Mutating a minibinder against a bacterial solute-binding protein

The target is a bacterial protein containing a family 5 solute-binding domain. The site combines charged side chains, aromatic and aliphatic surfaces, and exposed backbone available for hydrogen bonds.

Target sequence: MKQDKSINLMEMPGLNVGYLSYNVQKKPLDDVKVRQALTYAVNKDAIIKAVYQGAGVSAKNLIPPTMWGYNDDVQDYTYDPEKAKALLKEAGLEKGFSIDLWAMPVQRPYNPNARRMAEMIQADWAKVGVQAKIVTYEWGEYLKRAKDGEHQTVMMGWTVGDNGDPDNFFATLFSCAASEQGSNYSKWCYKPFEDLIQPARATDDHNKRVELYKQAQVVMHDQAPALIIAHSTVFEPVRKEVKGYVVDPLGKHHFENVSIE

Starting binder, a helical design of 85 residues: MRRFTEEEIEEMTELLRKLARLLVGFGDDNDAQFVRRFLRFLKRYGAAGPAQIEELRQIAESWKDQPKNAEMRRVTRRLLEIINR

A model of the two together, with the target as the first chain:
């Protein structure tokens, strides 16, 4: 990189997401109001500052803003503990409840410190009457138990597949099929969402795919099957002589003519 | 871009095939997806960029001490030896 004066480093959100899945098969997480309350209770800006230390941005949607189909019109949950308390009261949980919060035992591209993030979420939830027990397992066991649905809440994340297609995020992580035999750790099978992402998979009409994925992001925001937390920031080399060049957010894995520093 | 020798490519090809299968077996579909992509690029170009090598390193580090699967430990530790040259 530094051997070639024609290269600049650009900072941008990576094609990844870190999130906390709510297992909707476990009470009280089957109640949308509870999931929304748990989401309003968390100070994501504080998490980004303390855990990512300049190498992440707060996320509002499952897919990163550098991916086609991103819905910029979605308005993220704000940090609002009073709203969280009101929603818990409406759900009959004014006196609070206890819940497990599973944290990854290893660093991931989308989460540099799961334990610290879990401790911050635990502290925020405590302020609204939710007592979280932080649970971890060895990484292989963590994944196996999460696929089996043993968790109430589980920290996870995802890095994009080959072509930067939103399907790689939406279908893999939140489809009905994936709730049964896959990586949908929310165990969420929601027909209004399914009825958007399946037609999007079935057509090659790009404009229609964009529209369907934008609608899917609204449904997911409103239903809150997960707390969407962060996209880790990446730095990509960009050749100076290429006018109009946009850093390839698809994560293509090659360098041309770069010597190692 | 790091270029690998023919011997490294042959060995890494077998190691990466095993790693992808092992990762699927453990339910680590995201890492399996990355490993398969890395392998396709390695076979086509005989090379990988620093970001791709770093991500492969992170995956291997996450699994190198897996307590219940000796093949996983052997595969990830050998991959680390090669990519850390």

All structures and binding effects here are computed, and none is measured. Each step mutates the running best, which at first is the starting binder.

What does D to Y at position 28, in a binder loop, do? It is predicted to weaken binding greatly. Binder D28 hydrogen-bonds to target W139 and rests against L143. The tyrosine variant cannot be placed reliably, so its contacts are unknown, but a bulky ring may be unable to reproduce the short aspartate's fit.

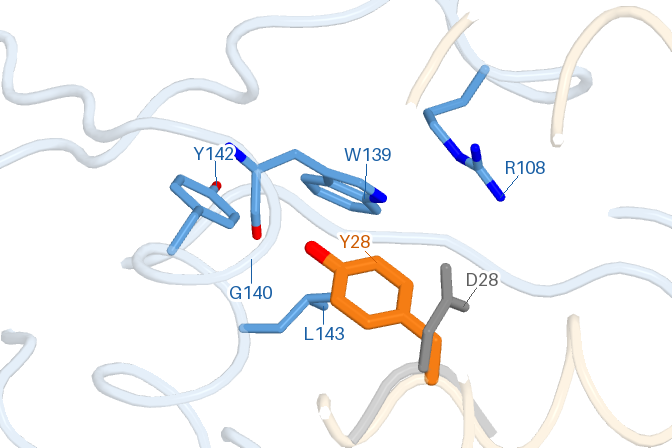
D to Y at position 28, overlaid on the earlier pose, with the old side chain gray, the new one orange and target residues, including W139 and L143, blue. The close-ups each come from a single predicted structure, whose polar contacts are dashed; only those that persist from model to model count as bonds in the text.

How does D to Q at position 31, in the binder's second helix, fare? Computed binding goes down sharply. D31 forms a salt bridge with target R108. The variant's placement is uncertain, but glutamine is longer and neutral, so losing that charge pairing is a likely cause.

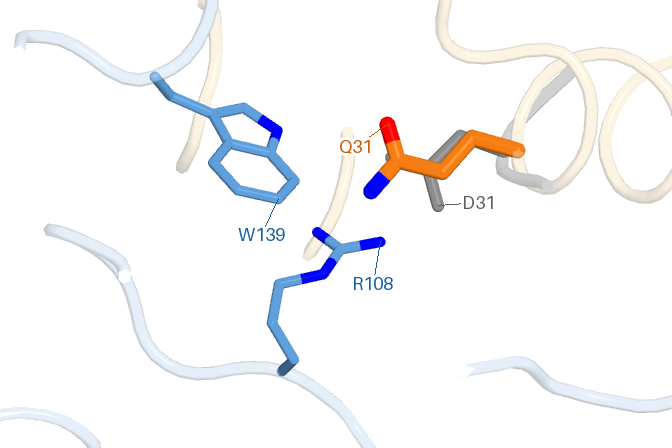
D to Q at position 31, overlaid on the earlier pose beside target R108 and W139.

What about N to I at position 30, in the same helix? The modelled interaction gets much weaker. N30 lies against target W158 and T159 and hydrogen-bonds to the T159 backbone. No dependable pose emerges with isoleucine, whose branched, nonpolar side chain cannot make such a bond. A polar group probably matters here.

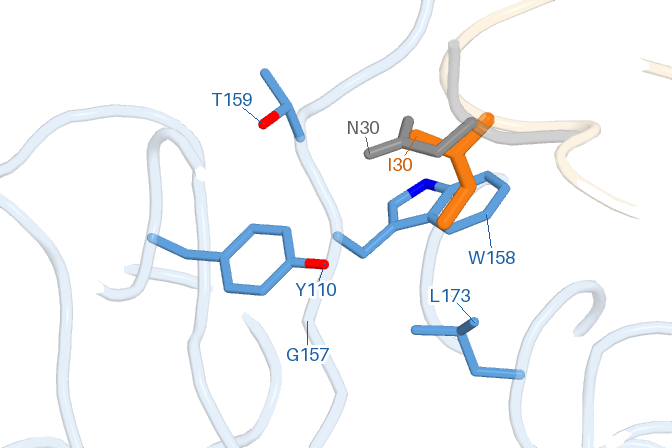
N to I at position 30, overlaid on the earlier pose near target W158 and T159.

What follows from D to N at position 31 with Q to M at position 52, in the third helix? The pair comes out far behind in the prediction, with no reliable placement. Binder Q52 only grazes target H254, whereas D31 pairs with target R108. Asparagine keeps aspartate's size without its charge, which again suggests that charge matters, although the methionine may contribute.

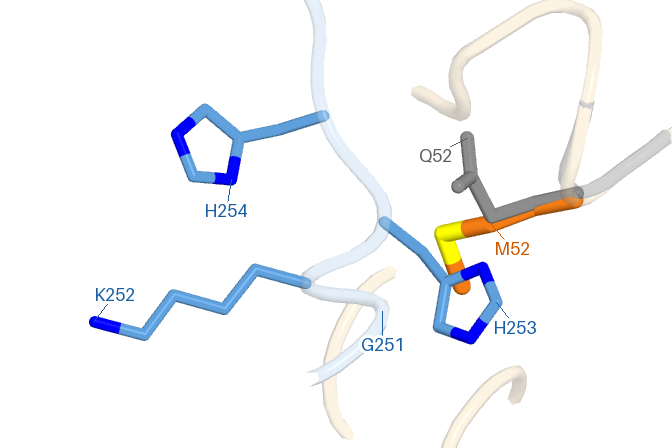
Q to M at position 52, overlaid on the earlier pose near target H253 and H254.

How does the binder respond to S to Y at position 62, in the third helix, and Q to L at position 66, in the following loop? Predicted binding is weaker. Tyrosine keeps serine's contact with target V106 but trades a hydrogen bond to R108 for one to the Q107 backbone. Leucine cannot keep glutamine's hydrogen bond to target E138, and binder P67 also loses contact with E138. Either mutation could be responsible.

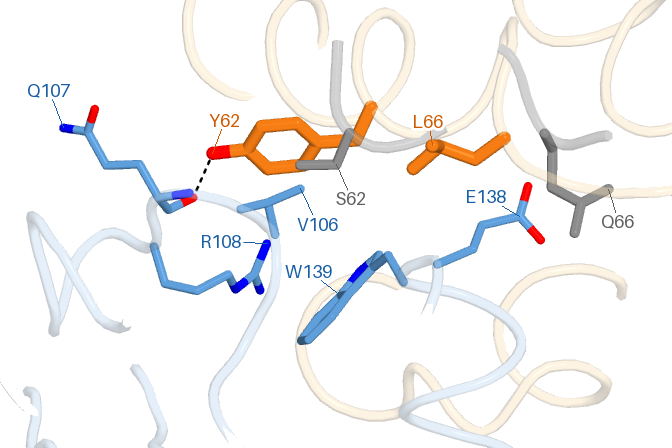
S to Y at position 62 and Q to L at position 66, with target V106, Q107, R108 and E138.

What happens with R to Y at position 37, in the second helix, and Q to W at position 58, in the third? Computed binding is about unchanged, and neither is kept. Tyrosine lies against target G161 and D162 but lacks arginine's hydrogen bonds to H253 and the V160 and G161 backbone. Tryptophan covers target Q107, R108 and P109, where glutamine made little contact. Nearby, binder E55 gains contact with target T159, while binder N30 and Q33 lose some contacts. Gains and losses may cancel.

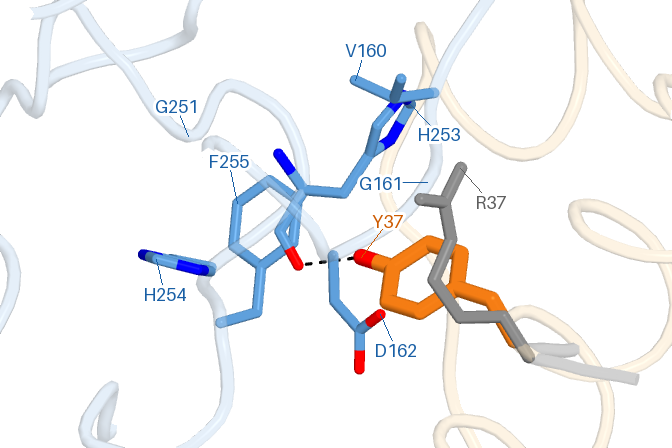
R to Y at position 37, with target V160, G161, D162 and H253.

Where does D to F at position 31 with Q to E at position 66 lead? Predicted binding is far weaker, and the pose is uncertain. Phenylalanine cannot form the salt bridge to target R108, and glutamate could repel target E138, glutamine's hydrogen-bond partner. The earlier results at position 31 suggest that losing aspartate could be enough.

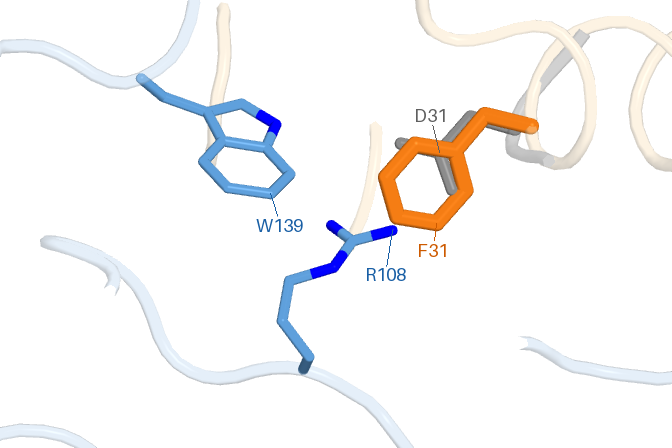
D to F at position 31, overlaid on the earlier pose beside target R108 and W139.

What is the effect of D to P at position 29 and N to D at position 30, where the second helix begins? Computed binding drops steeply. Proline removes the charge that pairs with target K147, and aspartate lacks the amide with which N30 may donate its hydrogen bond to the target's T159 backbone. Without a trustworthy pose, both explanations remain tentative.

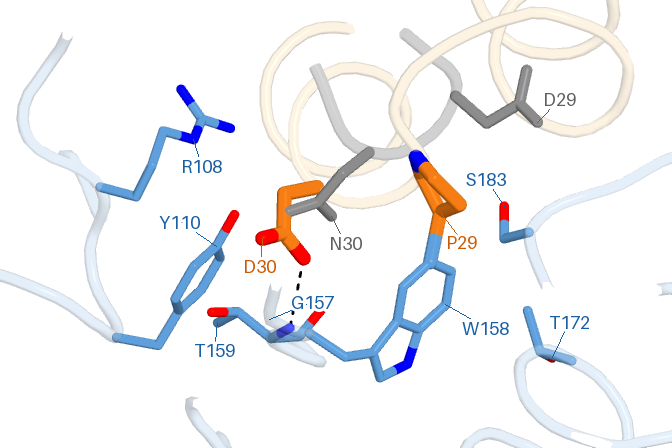
D to P at position 29 and N to D at position 30, with target W158, T159 and S183.

What if N to I at position 30 comes with S to Q at position 62? This variant falls far behind in the prediction and cannot be positioned with confidence. Glutamine might disturb serine's hydrogen bond to target R108, but isoleucine alone was already costly, and the added mutation does not rescue it.

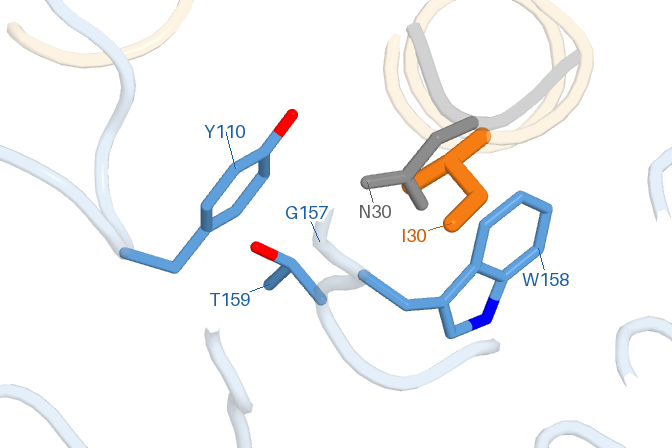
N to I at position 30, overlaid on the earlier pose near target Y110, W158 and T159.

How do D to F at position 28 and R to D at position 37 fare together? They are predicted to weaken binding severely, and the bound arrangement is unresolved. Phenylalanine cannot keep aspartate's hydrogen bond to target W139, while position 37 would turn negative beside target D162. Both are plausible penalties.

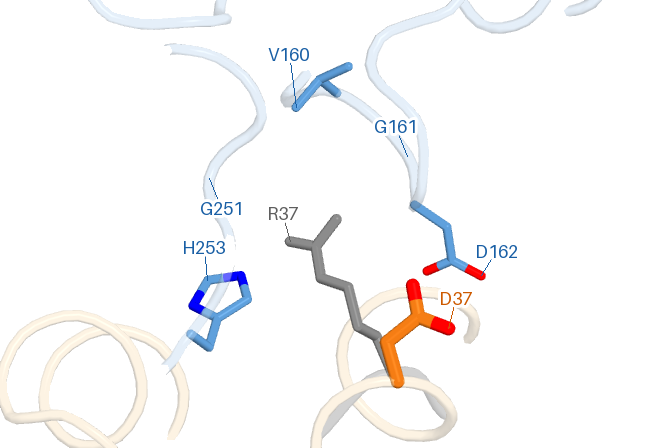
R to D at position 37, overlaid on the earlier pose near target D162 and H253.

What comes of R to M at position 37 with G to S at position 49, in a binder loop? The pair comes out ahead in the prediction and becomes the running best. Methionine stays against target D162 but gives up arginine's hydrogen bonds, and binder Q33 loses its bond to the target's V160 backbone. Position 49 has no lasting target contact before or after. These contacts do not explain the gain, and neither mutation can be credited alone.

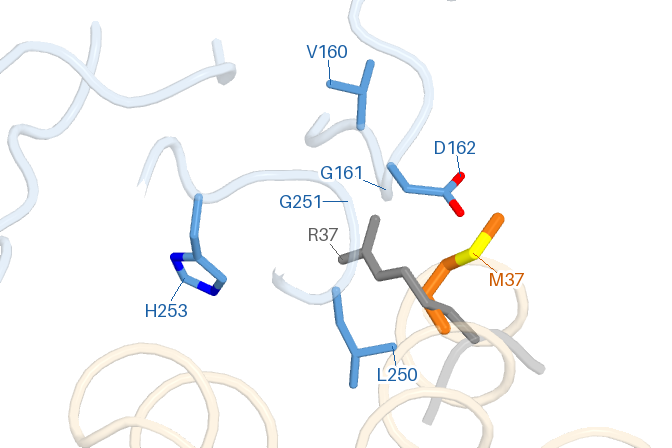
R to M at position 37, with target V160, G161, D162 and H253.

On this background, what do Y to N at position 45, in the second helix, and I to L at position 59, in the third, do? The modelled interaction gets weaker. Tyrosine's contact with target I260 disappears, as does isoleucine's light touch on target R108. The binder shifts, bringing its F26 against target G140. Lost nonpolar packing may be the cost, though the shift complicates that reading.

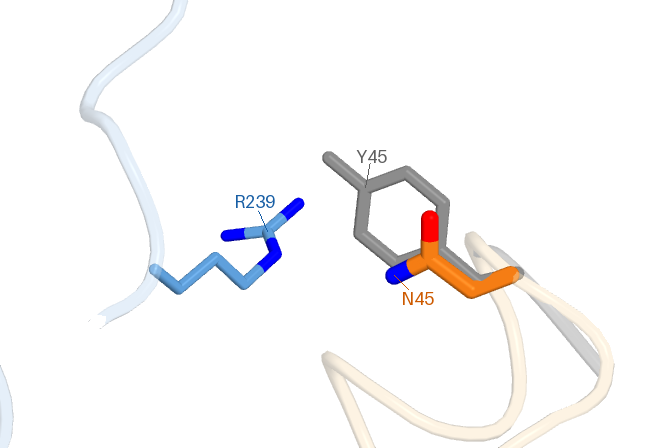
Y to N at position 45 near target R239, with the old binder overlaid on the new pose.

What about D to E at position 28 with R to Q at position 36, in the second helix? Computed binding goes down by a wide margin. The binder adopts a different pose, in which its Q36, unlike the arginine, meets target V160 and hydrogen-bonds to the G161 backbone. Binder E28 loses aspartate's contacts with target W139 and L143. Length may therefore matter at position 28 even when charge is preserved, although this step does not isolate it.

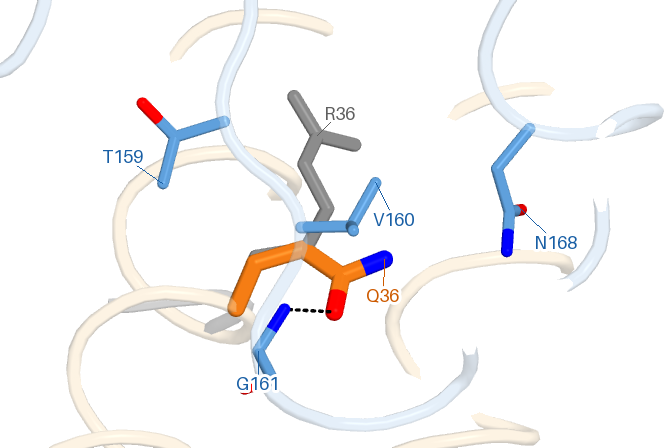
R to Q at position 36 near target V160 and G161, with the old binder overlaid on the new pose.

How does Q to M at position 58 fare alone? It is predicted to strengthen binding and joins the running best. Glutamine touches target Q107, while methionine, with a shift in pose, also reaches P109. A flexible nonpolar chain plausibly suits that proline ring. Tryptophan reached the same patch without a net gain, but it came with a second mutation.

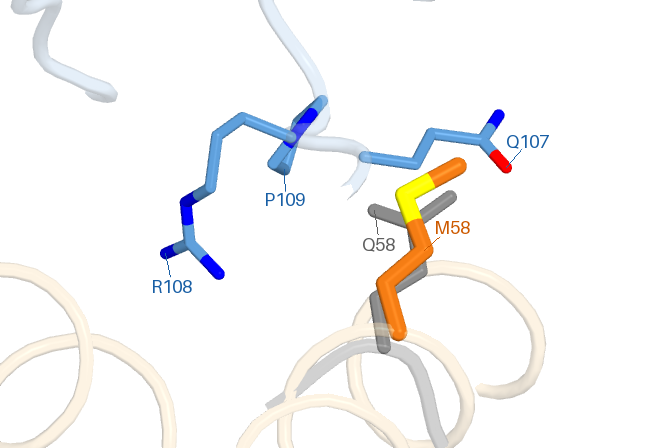
Q to M at position 58, with target Q107, R108 and P109.

What results from D to Y at position 29 with E to R at position 55, in the third helix? Predicted binding stays about level, so the running best stands. Tyrosine replaces the salt bridge to target K147 with a hydrogen bond and adds packing against W158 and G182. Arginine keeps glutamate's contacts with target P109 and T159 but brings positive charge near R108, which loses its hydrogen bond to binder S62. The added packing may offset these costs.

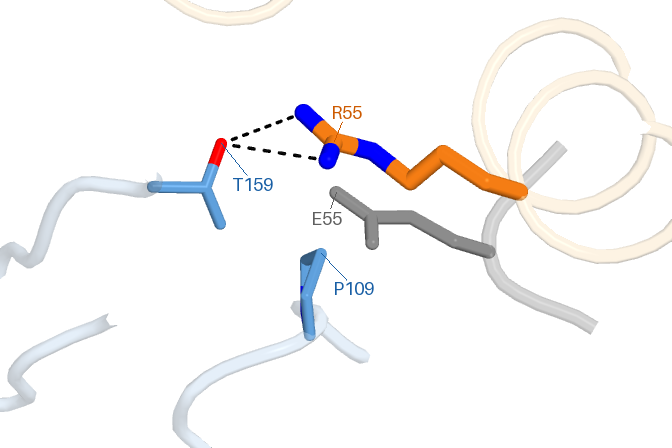
E to R at position 55, with target P109 and T159.

The overall best carries R to M at position 37, G to S at position 49 and Q to M at position 58. Its predicted binding is far stronger than the starting binder's, and its interface is modelled with confidence.

Final sequence: MRRFTEEEIEEMTELLRKLARLLVGFGDDNDAQFVRMFLRFLKRYGAASPAQIEELRMIAESWKDQPKNAEMRRVTRRLLEIINR

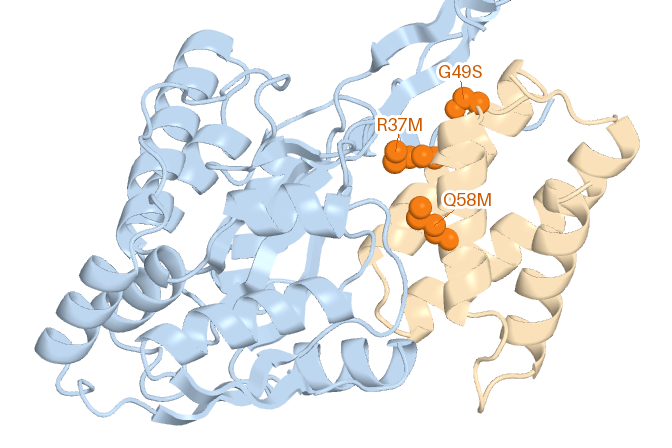
The final complex, with the target pale blue, the binder pale orange and side chains that differ from the start as orange spheres.

The predictions favor short polar side chains around the start of the binder's second helix: D28 for target W139, N30 for the target's T159 backbone and D31 for target R108. Replacing any of these alone greatly weakens computed binding. Position 29, facing target K147, seems more tolerant, accepting tyrosine in one pairing.

They also favor methionine at binder position 58, against target Q107 and P109, and methionine at 37 together with serine at 49. Binder Q33 hydrogen-bonds to target backbone and N168, binder R40 pairs with target D162, and binder W63 lies against target W139, G140 and L143, though none of these was varied.

The predictions argue against aromatic rings at position 28, isoleucine at 30 and a neutral residue at 31. Less firmly, because the evidence comes from paired mutations, they discourage lengthening D28, placing proline at 29, or giving up binder Y45, S62 and Q66.